Client: Which surface does this minibinder cover? The target is a phasin domain-containing protein from Microvirga aerophila, possibly just one domain of it.

The target sequence is: MSPITKAREAVRQAGEQYGRRAAEIGSSLSEATVPQDTNHAHIRVVLQHIDKQAEKLIGKGMAAELVQLWTAAATQAATERMHELFPLIKASKRSVN

The starting binder is: SRERAAKIIKRFLSKGWSREEIEEFLRRLYPNSPLADILVEAIVAYRSVRNPREKKSLAALAWLNLEELIEERERRRRRRR

Consultant: It covers a mostly helical surface where the target's nonpolar A7, V11, A14 and L57 lie among polar residues such as Q17, R21 and K60, along with the loop from G61 to A63. The binder meets it with its third and fourth helices. All structures and outcomes here are computed rather than measured.

Client: Taking the start as the running best, what does the binder mutant I38→V/A60→Y do?

Consultant: It is predicted to be strongly deleterious. Originally, the binder's I38 in helix 3 rests against target Q13, A14 and Q17, and its A60 in helix 4 meets target K60. The mutant cannot be placed reliably. Valine may underfill its site or tyrosine may crowd its own.

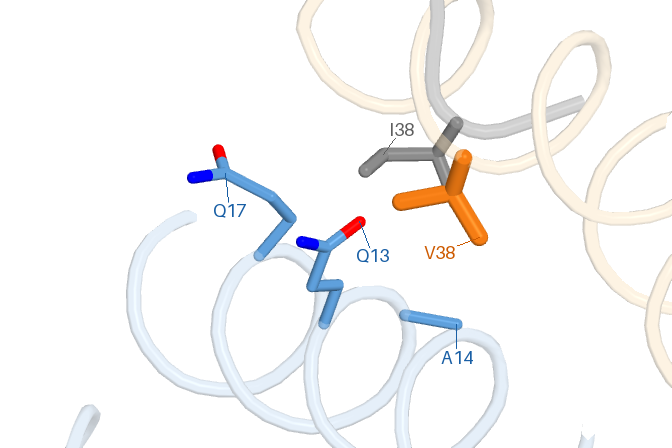
I38→V overlaid on the earlier pose, with the old side chain gray, the new one orange, and target Q13, A14 and Q17 blue. Only one of the repeated predictions is pictured each time, with dashes for its possible hydrogen bonds; the text goes by what most predictions agree on, which may be fewer bonds.

Client: What about I38→M alone?

Consultant: This swap is also predicted to be strongly deleterious. The packing against target Q13, A14 and Q17 gives way to an uncertain arrangement. Methionine is still hydrophobic, so isoleucine's compact, branched shape may matter.

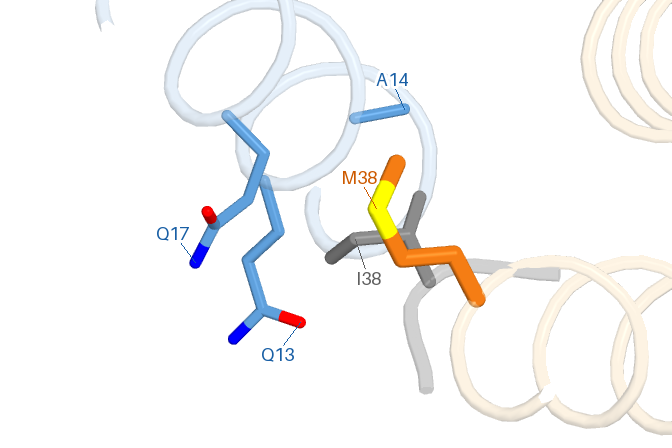
I38→M beside target Q13, A14 and Q17.

Client: And E67→N, in helix 4?

Consultant: The prediction is deleterious. Neither side chain holds a steady contact with the target. The binder's R76 moves away from the like-charged target R21, which hardly seems harmful, so the contacts leave this result unexplained.

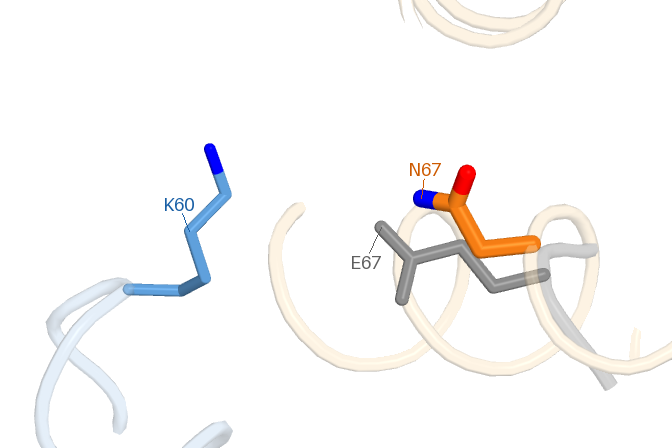
E67→N with target K60.

Client: How does I38→R/V44→F fare?

Consultant: It is predicted to be highly deleterious, with no dependable binding arrangement. Arginine puts a long, charged side chain where isoleucine fits against target A14 and the neighboring glutamines. The binder's V44 has no steady target contact, but a bulky ring there could disturb helix 3, so either swap may be responsible.

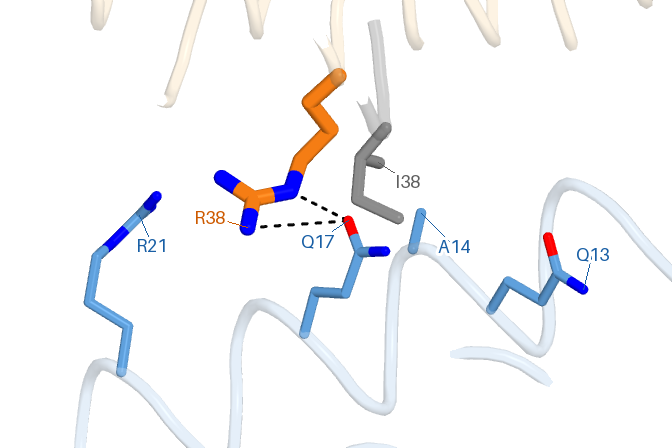
I38→R near target Q13, A14, Q17 and R21.

Client: What happens with I38→M/E41→K?

Consultant: That pair is predicted to be deleterious. Methionine keeps target A14 and Q17 but loses Q13. One turn along helix 3, the binder's E41 grazes target A10 and Q13, whereas lysine grazes only Q13, and binder L64 loses target Q53. The penalty is smaller than for methionine alone, so lysine seems to soften it, for no obvious reason.

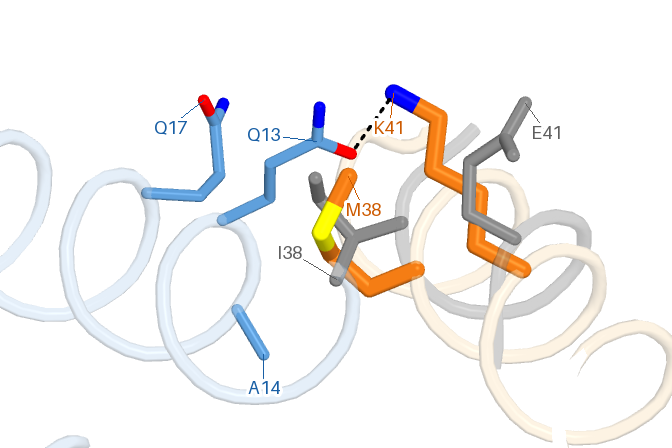
I38→M/E41→K facing target Q13, A14 and Q17.

Client: And K56→F/E72→Y, both in helix 4?

Consultant: A strongly deleterious effect is predicted, and the mutant's placement is uncertain. In the running best, binder K56 lies against target G61, and binder E72 forms a salt bridge with target R21. Tyrosine cannot supply that charge, though phenylalanine might also fit poorly against the loop.

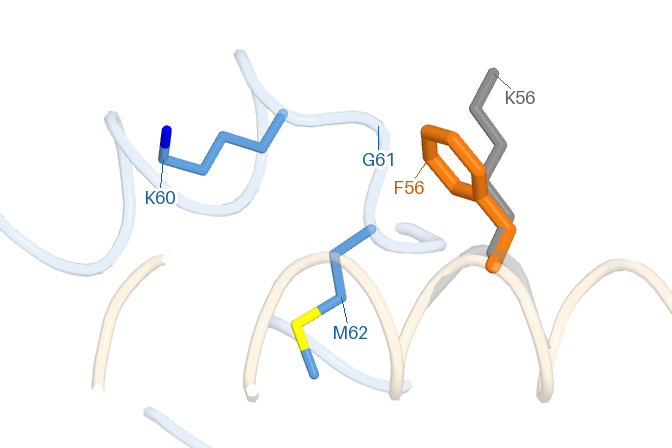
K56→F overlaid on the earlier pose, with target K60, G61 and M62.

Client: What does E72→Q do by itself?

Consultant: It is predicted to be deleterious. The salt bridge becomes a faint touch on target R21 and I25. Glutamine is about the size of glutamate but uncharged, which suggests that the negative charge is what counts.

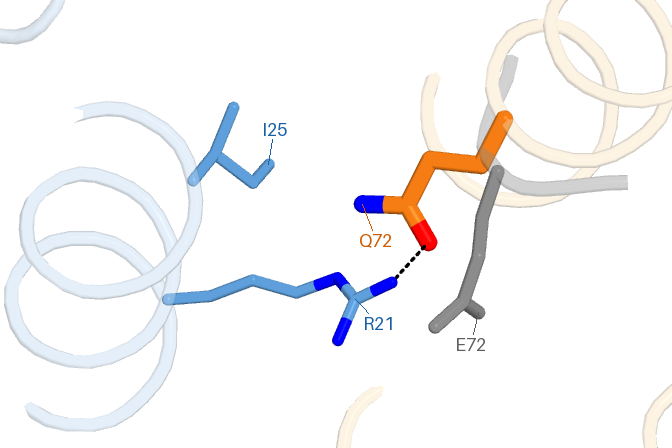
E72→Q beside target R21 and I25.

Client: How about E54→L, early in helix 4?

Consultant: This one is predicted to be beneficial and becomes the running best. Glutamate sits against target A7, while leucine lightly brushes target I4 and L66. These nonpolar surroundings probably suit an uncharged side chain better. Elsewhere, binder L64 loses target Q53, and binder R76 moves away from target R21.

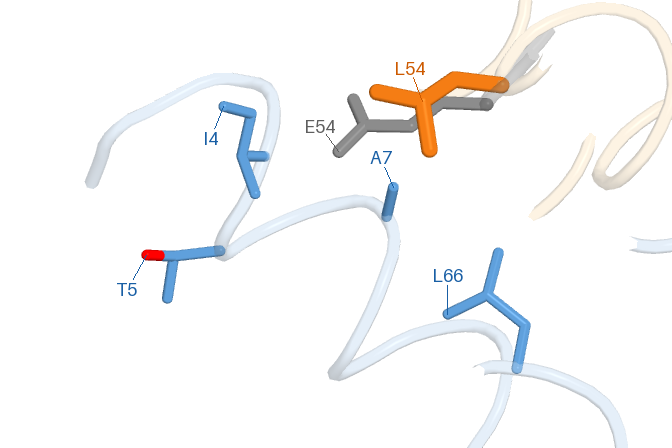
E54→L among target I4, T5, A7 and L66.

Client: With that leucine carried forward, what does L64→A do?

Consultant: It is predicted to be neutral and is not kept. In helix 4, leucine contacts target K56 and L57, whereas alanine meets target K60. Binder E67 gains a salt bridge to that lysine, and target M62 trades contact with binder L61 for binder A60. The gains may offset the losses.

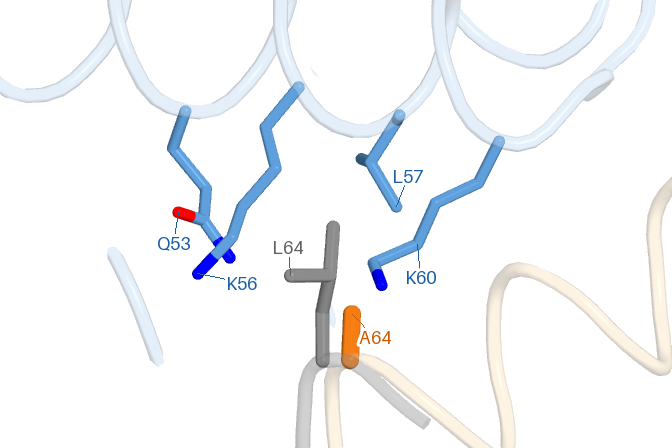
L64→A with target Q53, K56, L57 and K60.

Client: And P34→D/L58→V?

Consultant: Together they are predicted to be severely deleterious, leaving no convincing docked structure. Beforehand, binder P34 touches target Q17, and binder L58 covers target A7. Aspartate could alter the beginning of helix 3, or valine could fall short of the alanine, but their effects cannot be separated.

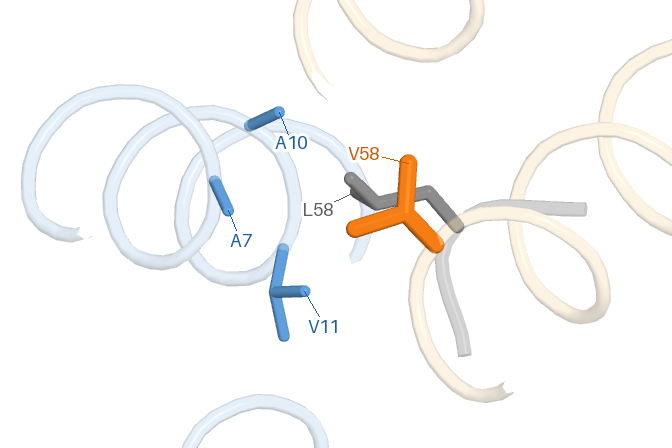
L58→V near target A7, A10 and V11.

Client: What comes of R2→L/E72→H?

Consultant: The mutant is predicted to be deleterious. Binder position 2, in helix 1, has no steady target contact either way. Histidine still lies against target R21, but a hydrogen bond replaces the salt bridge. That fits the preference for charge suggested by glutamine, although R2→L may contribute.

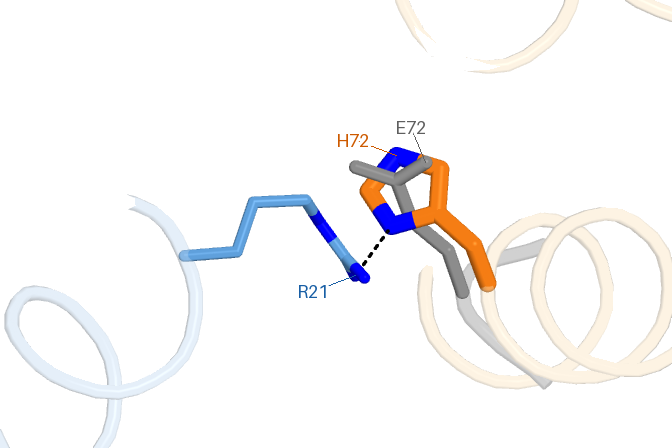
E72→H beside target R21.

Client: What about E41→K/A42→F?

Consultant: The predicted effect is strongly deleterious, with no reliable placement. Both original helix 3 residues skim target A10, and the glutamate also skims Q13. Since E41→K does no added harm alongside I38→M, crowding by phenylalanine is the likelier cause, though it is not isolated.

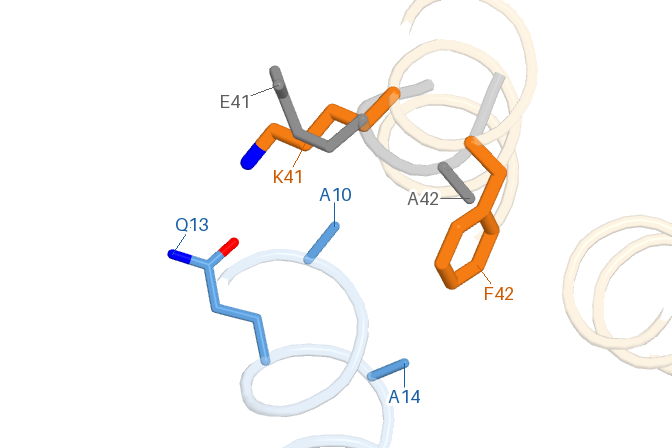
E41→K/A42→F facing target A10, Q13 and A14.

Client: And the loop swaps N32→P/N51→D?

Consultant: They are predicted to be beneficial, and both join E54→L in the running best. Neither position steadily touches the target before or after. Binder S48 gains target P3, while binder L35 loses target R21. A change in loop shape or stiffness might reposition the helices, but the contacts offer no direct explanation.

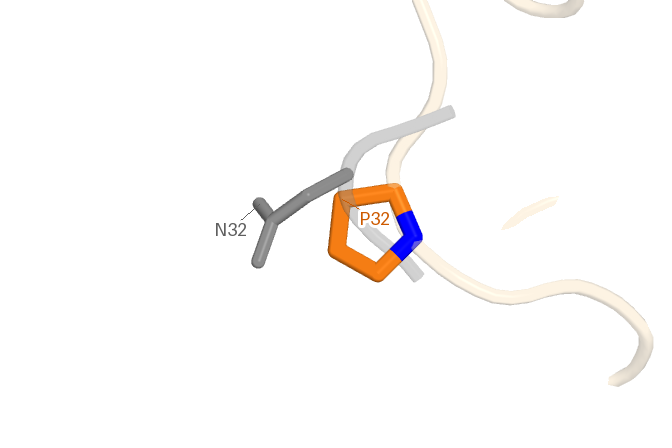
N32→P, with no target residue near enough to draw.

Client: From there, how does E41→Q/L64→V do?

Consultant: It is predicted to be deleterious. Glutamine replaces a glancing touch on target A10 with a hydrogen bond to Q13, and valine retains leucine's partners, target Q53, K56 and L57. Binder L35 regains target R21, and binder E67 pairs with target K56. These apparent gains do not explain the decline, a reminder that added contacts can mislead.

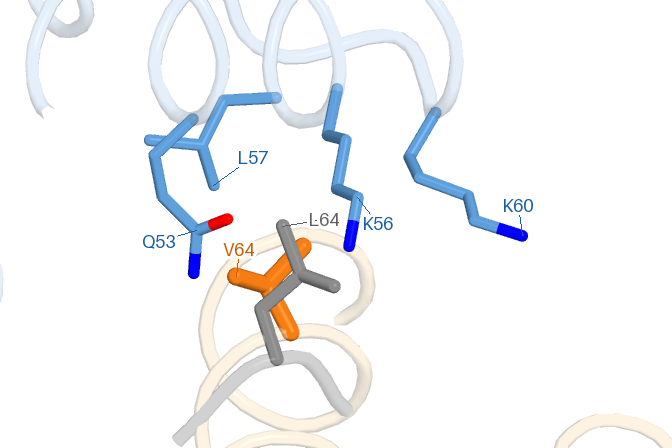
L64→V with target Q53, K56, L57 and K60.

Client: What does K56→Q/L61→Y give?

Consultant: A mutant predicted to be strongly deleterious, whose position on the target is unresolved. In helix 4, binder L61 nestles among target A10, V11, A14 and M62. Tyrosine may be too large and polar for that hydrophobic patch, though changing the lysine against target G61 could also matter.

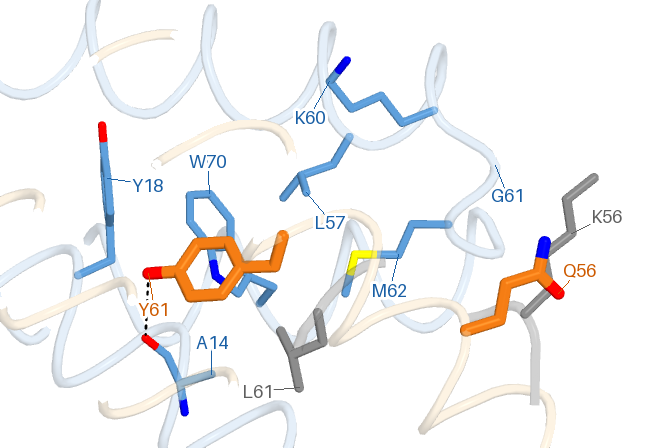
K56→Q/L61→Y with target A14, Y18, L57, K60, G61, M62 and W70.

Client: And A42→I/L64→A?

Consultant: This combination is predicted to be beneficial, and both swaps enter the running best. Isoleucine extends a light touch on target A10 to A14, while alanine exchanges target Q53, K56 and L57 for K60. Binder L35, L54 and L61 gain target R21, A7 and L57, respectively, suggesting closer seating. L64→A alone is neutral in an earlier background, so the gain may come from isoleucine or from the pairing.

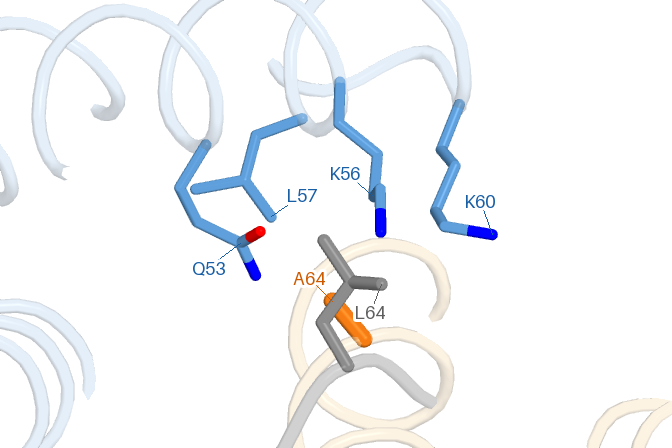
L64→A beside target Q53, K56, L57 and K60.

Client: What about R47→Q, in helix 3?

Consultant: Neutral is the prediction, so the running best stands. Neither arginine nor glutamine steadily engages the target, which probably explains why removing the charge matters little.

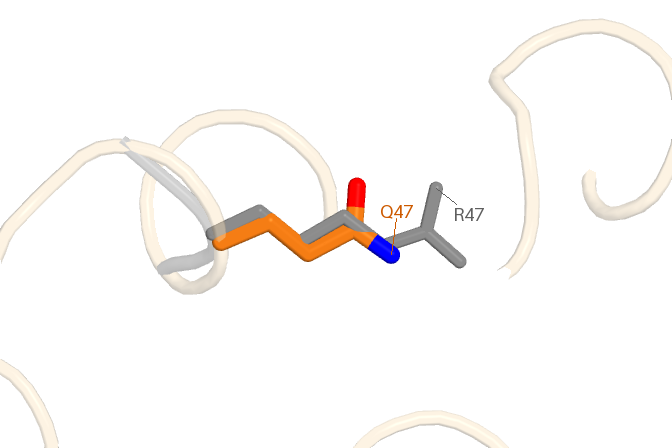
R47→Q, with no target residue within drawing range.

Client: And R47→Q/W63→A?

Consultant: That too is predicted to be neutral and is not carried forward. Binder position 47 stays out of steady contact. In helix 4, tryptophan leans on target K60, which alanine hardly reaches, and binder R75 loses target I25. The large ring appears to contribute little despite sitting at the interface.

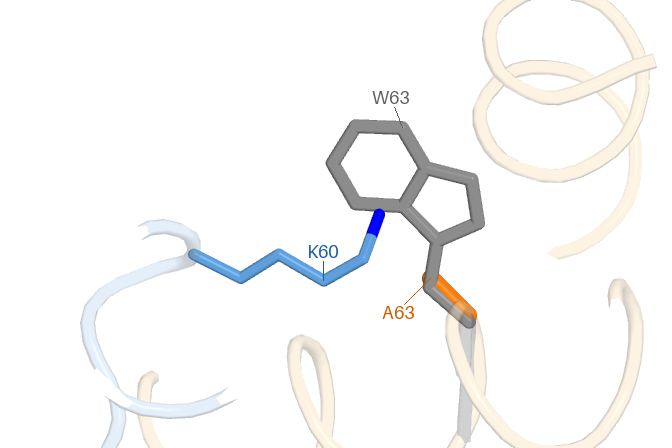
W63→A beside target K60.

Client: How does L35→Q fare?

Consultant: It is predicted to be neutral, so leucine stays. This helix 3 residue contacts target Q17 and R21, while glutamine keeps only Q17. Its packing against the arginine therefore seems dispensable.

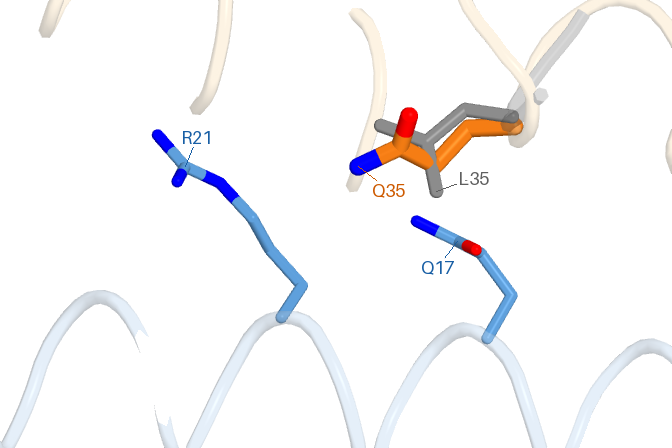
L35→Q with target Q17 and R21.

Client: Which design is best overall?

Consultant: The one carrying N32→P/A42→I/N51→D/E54→L/L64→A. It is predicted to be far better than the start, with a confidently modelled interface.

Its sequence is: SRERAAKIIKRFLSKGWSREEIEEFLRRLYPPSPLADILVEIIVAYRSVRDPRLKKSLAALAWANLEELIEERERRRRRRR

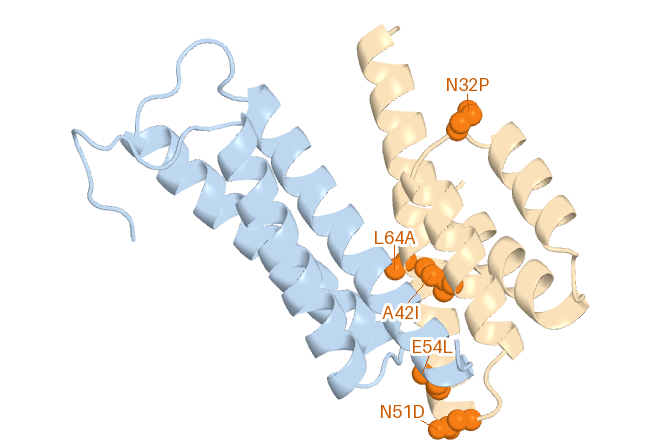
The whole final complex, with the target pale blue, the binder pale orange, and side chains that differ from the start as orange spheres.

Client: So what does this target want from a binder?

Consultant: The predictions favor a closely fitted hydrophobic center: binder I38 against target A14 and Q17, binder L54 and L58 over target A7, and binder L61 among target V11, A14, L57 and M62. Single swaps support isoleucine at 38 and leucine at 54, while the evidence for 58 and 61 comes from pairs. Binder I42 with A64 is also favored, as is the loop pair P32 and D51.

Around that center, they favor a negative charge at binder position 72, facing target R21. In the final model, binder E67 also forms salt bridges with target K56 and K60. Binder S57 hydrogen-bonds to the backbone of target A63, and binder E68 to target Q53, though no swap tests those hydrogen bonds. Binder positions 35, 47 and 63 tolerate the replacements tried.

The predictions argue against removing the binder's acids at 67 and 72 or reshaping its I38. Aromatic rings at binder positions 42, 60 and 61 also call for caution, although each appears only alongside another swap.